Student: A tryptophan on one of the target's strands catches my eye in this binding site. The target is a TIGR03067 domain-containing protein from Gemmata: MWYFAIRTPEPRDDFGRFQGEWKLTVADREKQMPITVRVSGDKWTWLVGGTDQKRYAMTLRPDTNPKEIDLTQLTADDAPLQERRGESTGAVVLRGIYTIEGDKAKLVTAPSPLPRPTTFDADDGPPVWVLELQGR

The starting design is an 81-residue minibinder: MTVEELIEELKEVNAMYDNGEVTREEFVELLDEVANKAGNIGTDFIQDYRLGLKTPKEYDEFLDTMYEFMKLYAELKKKAQ

A model of the two together, with the target as the first chain:
Amino acid sequence: MWYFAIRTPEPRDDFGRFQGEWKLTVADREKQMPITVRVSGDKWTWLVGGTDQKRYAMTLRPDTNPKEIDLTQLTADDAPLQERRGESTGAVVLRGIYTIEGDKAKLVTAPSPLPRPTTFDADDGPPVWVLELQGR
Amino acid sequence: MTVEELIEELKEVNAMYDNGEVTREEFVELLDEVANKAGNIGTDFIQDYRLGLKTPKEYDEFLDTMYEFMKLYAELKKKAQ
């Protein structure tokens, strides 16, 4: 009977751990844009003052080291945003690495075709982004 | 378009309200339209900074102006209550 105790569901994978609303800040800066990130399914929405400003589709590769995240920028209609590159067109993809533990996540990204960052600690690397969970 | 220009837009909207050219509801709608533009410019800047396209000095200067915008917007929103 004791082994039938109801187990409260916890997120079982990083996809589940990302779900909810997060405060987005840039590490090591005192001033911040007041950005909330709502993560619902594979969709990220950046909000300022309750208004949607940017949207992305998330893809995770949690089995790599460091763990990998891709954010494909979306139009308002949730289609991949296309940018013209001469005679071709390509999706806007931010390729990154992440950690997520408890109520905190961090990530660093670079735009395709630049190489995915391999560390959070590069002296001249891209800024580190911090997410602090506000609610699920 | 720049955040400085959006600060000027807030002042113009305020003048229209003070002159009776718009209703309270129209005033709020116009303020929020300007704020939406500021949010778009702000999130574009933050994305550029994330990508290494802006320096820390540019970041601080941009956020100083954005804070000025947000302060004025908040004051005008209170005025409309």

Tutor: That is Trp46. The binder's second helix lies across it and neighbouring strands, while the third follows the target loop from Arg29 to Pro34. All structures and outcomes here are computed, not measured. Each design is compared with the parent, the best one so far.

Student: What's the verdict on G39Q with Y49R?

Tutor: Very unfavourable, with much weaker predicted binding. The parent's Gly39 grazes the target's Val48 and Gln53, and its Tyr49 rests against Val26, Arg29 and Pro127. The variant has no reliable pose, so neither mutation can be singled out.

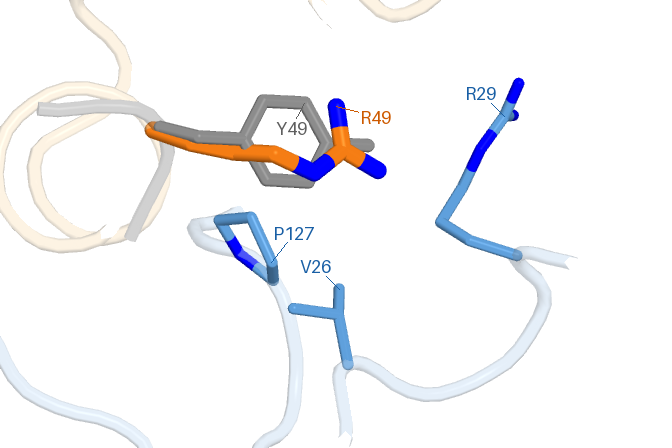
Y49R laid onto the parent's pose near Val26, Arg29 and Pro127, with the old side chain gray, the new one orange and target residues blue. Only one of the repeated predictions is pictured each time, with dashes for its possible hydrogen bonds; some don't hold up in repeat predictions, and the text doesn't count them.

Student: Briefly, what is the expected effect of N40S with L63M?

Tutor: They are expected to enhance binding, and this becomes the parent. Ser40 keeps the backbone hydrogen bond to the target's Gln53, and Met63, like leucine, lies against Lys31, Gln32 and Met33. Flexible methionine may fit that loop better, but the contacts don't explain the gain or separate the mutations.

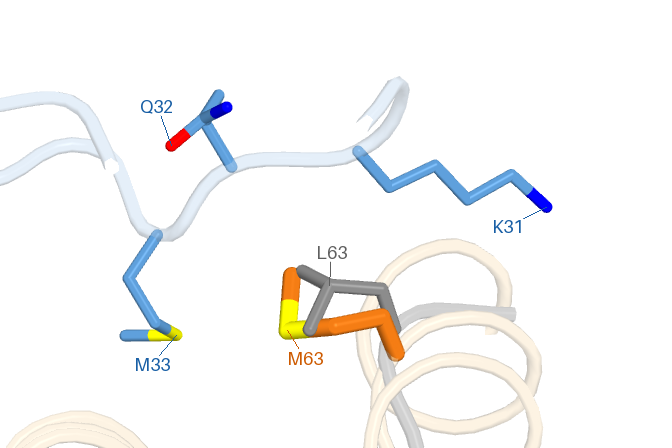
L63M beside the target's Lys31, Gln32 and Met33.

Student: How do S40P and Y67H together alter recognition of the target?

Tutor: Predicted recognition worsens. His67 retains tyrosine's contact with the target's Lys31 and its hydrogen bond to the Gln32 backbone. Pro40 loses the bond to Gln53, and Met63 leaves Gln32. Proline could distort the second helix, though histidine may contribute too.

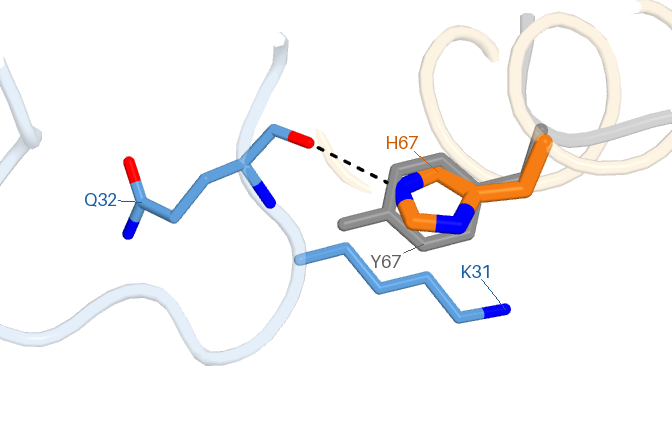
Y67H beside the target's Lys31 and Gln32.

Student: If I drop T43D from the panel, do I miss a better binder?

Tutor: No, drop it; predicted binding declines sharply. The binder's Thr43 nestles among the target's Ile35, Trp46, Gln53 and Lys54. Aspartate hydrogen-bonds to Trp46 and forms a salt bridge with Lys54, but leaves Ile35. The binder's Ile46 also parts from Trp46, and its Gln47 loses the hydrogen bonds to Tyr56 and Gln73. A charge probably sits badly in this partly nonpolar spot.

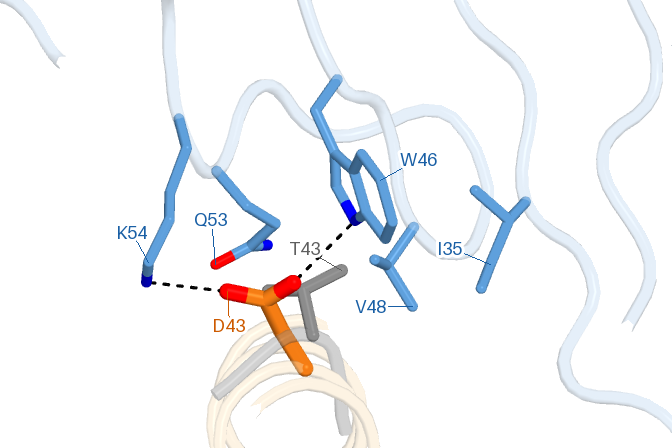
T43D among the target's Ile35, Trp46, Val48, Gln53 and Lys54.

Student: True or false: T65V and the parent bind about equally?

Tutor: True, as modelled, and the parent stays. Neither threonine nor valine at this third-helix position makes lasting contact with the target.

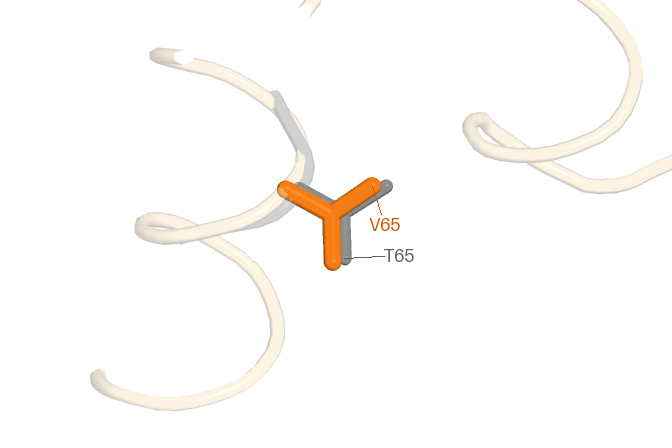
T65V, with no target residue close enough to draw.

Student: Is binding worse or better with T43Y?

Tutor: Much worse, by prediction. Tyrosine reaches the target's Val48 and hydrogen-bonds to Tyr56, but gives up Ile35. The binder also loses Asp44's salt bridge to Lys54, Ile46's packing on Trp46 and Gln47's bond to Tyr56. Taken with aspartate, this suggests the spot suits something small and uncharged.

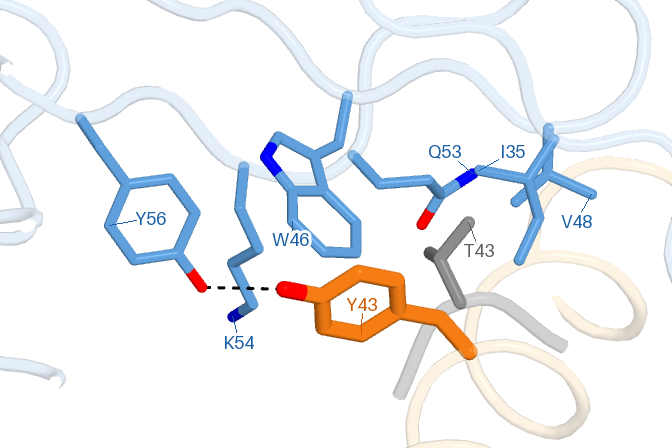
T43Y with the target's Ile35, Trp46, Lys54 and Tyr56.

Student: And the verdict on Q47E with Y49R?

Tutor: Strongly unfavourable for predicted binding. Glu47 keeps the hydrogen bond to the target's Tyr56 but loses Gln73, perhaps because it lacks glutamine's donor group. Arg49 holds Pro127 but leaves Val26, and brings positive charge near the target's Arg29. Either could be responsible.

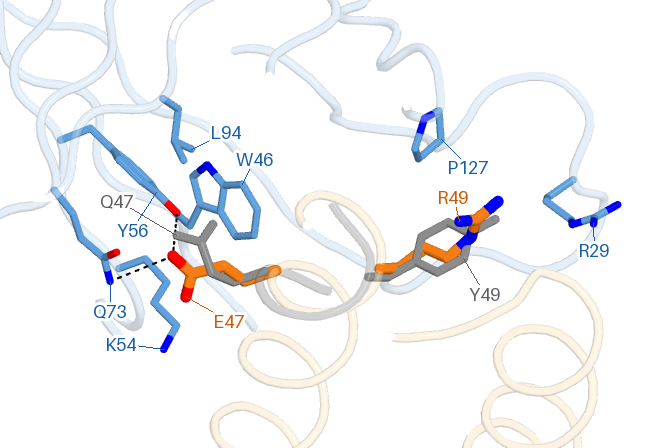
Q47E and Y49R near the target's Arg29, Tyr56, Gln73 and Pro127.

Student: In short, what should I expect from Q47M with Y67E?

Tutor: Expect greatly diminished binding. Methionine cannot replace Gln47's hydrogen bonds to the target's Tyr56 and Gln73. Glu67 only brushes Lys31 and loses the bond to the Gln32 backbone, while the binder's Met66 leaves Met33. Both helices lose contacts, so the blame is unclear.

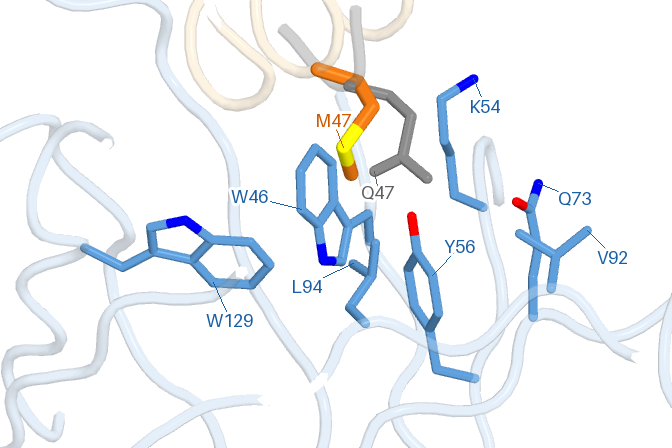
Q47M near the target's Trp46, Tyr56, Gln73 and Leu94.

Student: How does Y67E alone alter recognition?

Tutor: Modelled recognition worsens greatly. Glutamate lies against the target's Lys31 without forming a salt bridge, and the Gln32 backbone bond disappears. Tyrosine's ring and hydroxyl apparently suit this loop better than an opposite charge. Since Y67E suffices for a large loss, the previous design says little about Q47M.

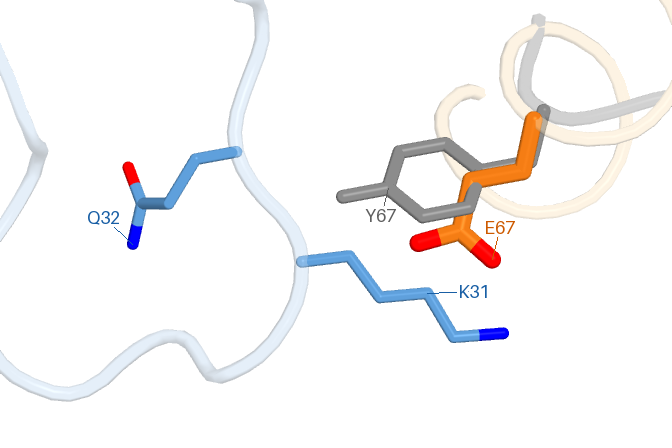
Y67E beside the target's Lys31 and Gln32.

Student: I'm tempted to drop M63Y with Y67R. Would I miss a better binder?

Tutor: No, predicted binding falls steeply. The parent's Met63 and Tyr67 both rest on the target loop around Lys31. Tyrosine might crowd it and arginine might repel the lysine, but without a trustworthy pose these are guesses.

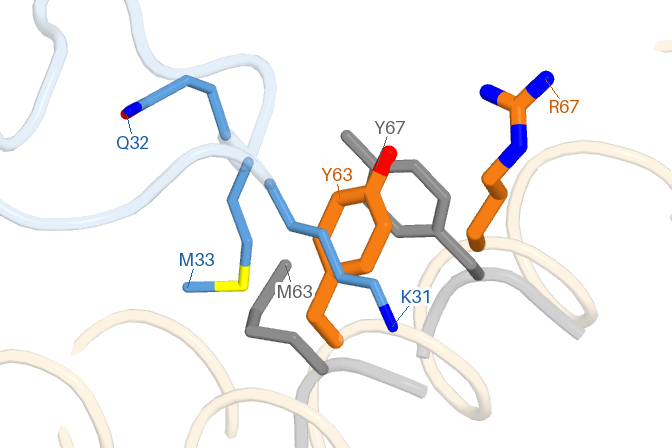
M63Y and Y67R by the target's Lys31, Gln32 and Met33.

Student: My claim is that R50S with M63R binds about as well as the parent. True?

Tutor: False; it is predicted to bind far worse. The parent's Arg50 leans on the target's Trp129, and Met63 covers Lys31 through Met33. Arginine beside Lys31 could be costly, but no dependable pose emerges and the mutations can't be separated.

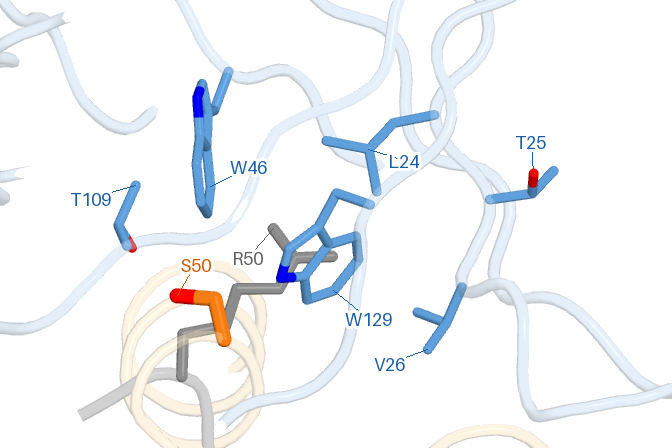
R50S near the target's Val26, Trp46, Thr109 and Trp129.

Student: Worse or better with Y49W?

Tutor: Worse, the prediction says. Tryptophan keeps tyrosine's contacts with the target's Val26 and Pro127 and adds Arg29. Those contacts don't explain the decline; perhaps the larger ring fits awkwardly.

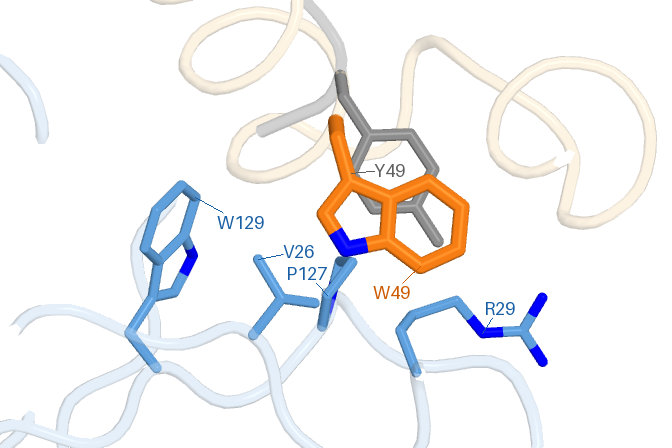
Y49W near the target's Val26, Arg29, Pro127 and Trp129.

Student: What's the verdict on A38M with R50K?

Tutor: Unfavourable, with far weaker computed binding. Binder position 38 merely skims the target's Met33, before and after. Lys50 stays on Trp129, adding Val26 and a hydrogen bond to the Thr25 backbone. The added contacts leave the drop unexplained, and neither mutation is isolated.

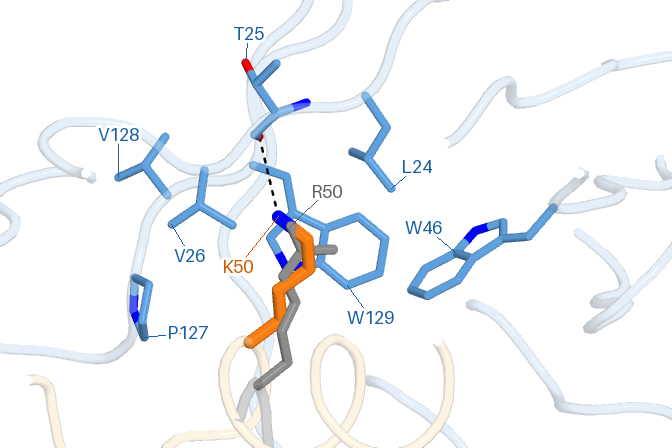
R50K near the target's Thr25, Val26, Trp46 and Trp129.

Student: Give me the short answer on L51I with Y67F.

Tutor: They are expected to diminish binding. Ile51 keeps the target's Pro111 but loses Leu94. Phe67 still lies on Lys31 but has no hydroxyl to bond with the Gln32 backbone. Either loss might matter, and new contacts from the binder's Tyr49 to Asp28 and Arg29 evidently don't compensate.

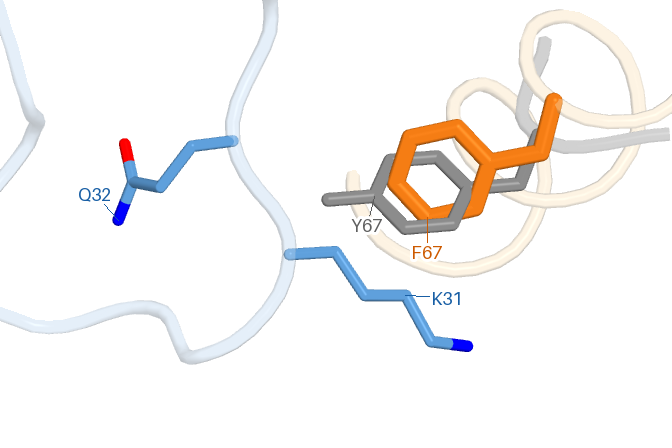
Y67F beside the target's Lys31 and Gln32.

Student: How does Y59H change recognition?

Tutor: It is predicted to worsen. In the third helix, Tyr59 rests on the target's Arg29 and hydrogen-bonds to the Lys31 backbone. Histidine keeps the packing but loses the bond, probably because it is too short.

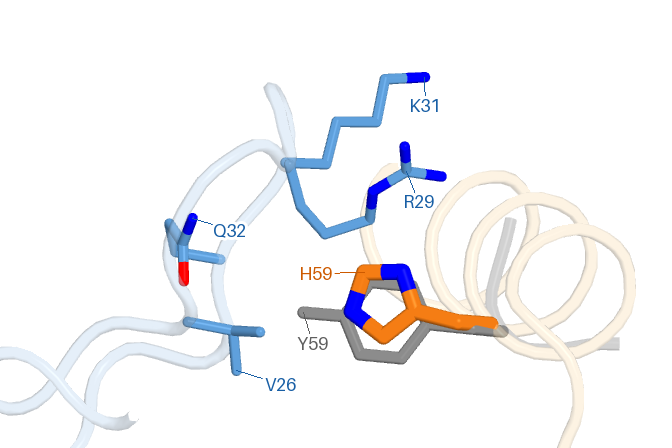
Y59H near the target's Val26, Arg29, Lys31 and Gln32.

Student: Would dropping R50L mean missing a better binder?

Tutor: Yes, keep it; it is predicted to bind better and becomes the parent. Where arginine rested only on the target's Trp129, leucine also reaches Val26 and Trp46, with a backbone hydrogen bond to Thr109. The binder's Gln47 settles onto Trp46 and its Leu51 onto Thr109. This largely nonpolar patch may disfavour a long, charged side chain.

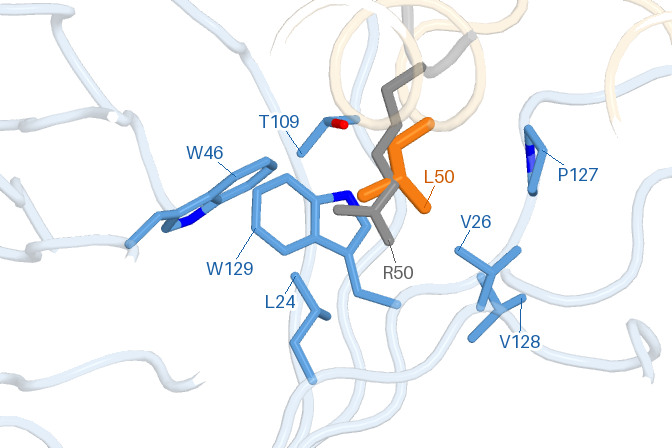
R50L among the target's Val26, Trp46, Thr109 and Trp129.

Student: True or false: L50N binds about as well as this parent?

Tutor: True, they are predicted to be about equal, so leucine stays. Asparagine loses the target's Val26 and Trp46 but keeps Trp129 and the backbone bond to Thr109. Leucine's advantage over arginine may therefore owe more to compact size and lack of charge than to extra packing.

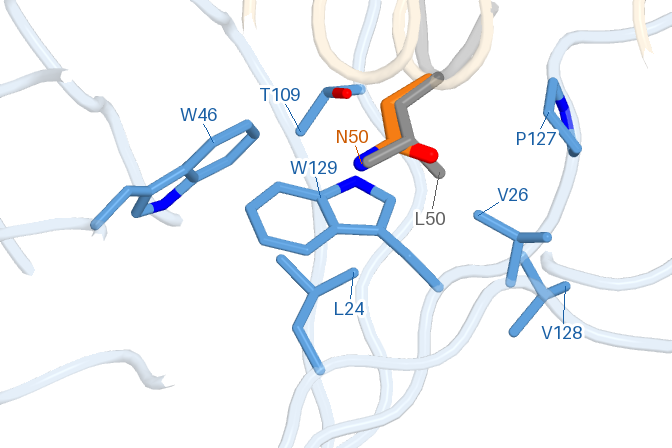
L50N among the target's Val26, Trp46, Thr109 and Trp129.

Student: Is binding worse or better with D64Q?

Tutor: Neither; predicted binding is about unchanged, and Asp64 stays. Its salt bridge to the target's Lys31 gives way to a glancing contact, suggesting that this pairing contributes little.

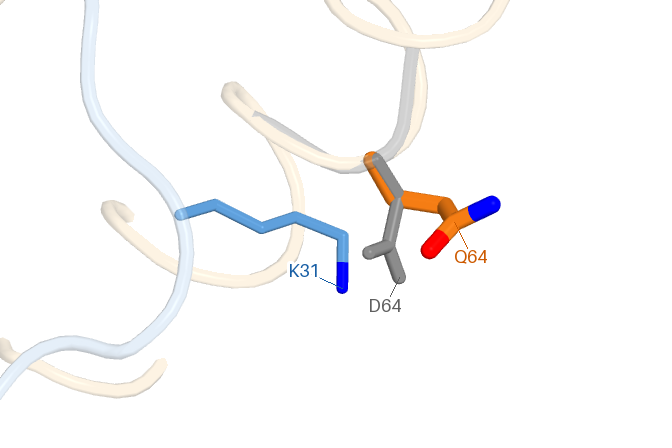
D64Q beside the target's Lys31.

Student: Which design is best overall?

Tutor: The one carrying N40S, R50L and L63M, which has a confidently modelled interface and is predicted to bind far better than the start: MTVEELIEELKEVNAMYDNGEVTREEFVELLDEVANKAGSIGTDFIQDYLLGLKTPKEYDEFMDTMYEFMKLYAELKKKAQ

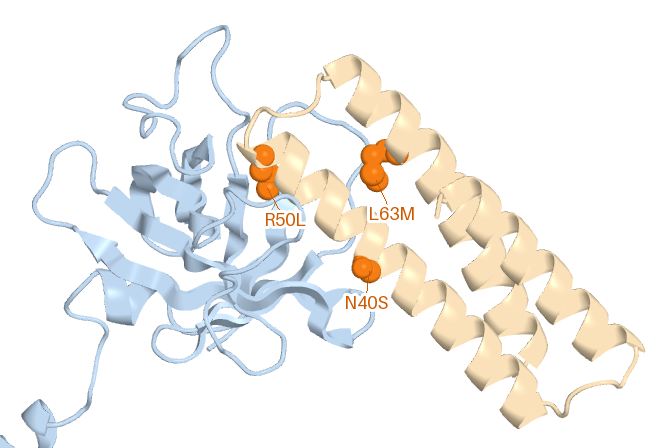
The final complex, with the target pale blue, the binder pale orange and side chains that differ from the start as orange spheres.

Student: So what does this target want from a binder?

Tutor: On the second helix, the predictions favour small, uncharged Thr43 against the target's Ile35 and Trp46, and leucine or asparagine at position 50 by Trp129. Tyr49 does better than tryptophan beside Val26 and Pro127. The best design also keeps Ile46 on Trp46, Gln47 bonded to Tyr56 and Gln73, and Leu51 on Leu94, though none is tested alone.

On the third helix, they favour Tyr59 and Tyr67, which hydrogen-bond to the backbone of the target's Lys31 and Gln32. Met63 and Ser40 help as a pair, while positions 64 and 65 tolerate the mutations tried. Avoid charge or bulk at binder position 43, histidine at 59 and glutamate at 67, and be wary of proline at 40 and arginine at 49, 63 or 67. Extra contacts alone do not guarantee stronger predicted binding.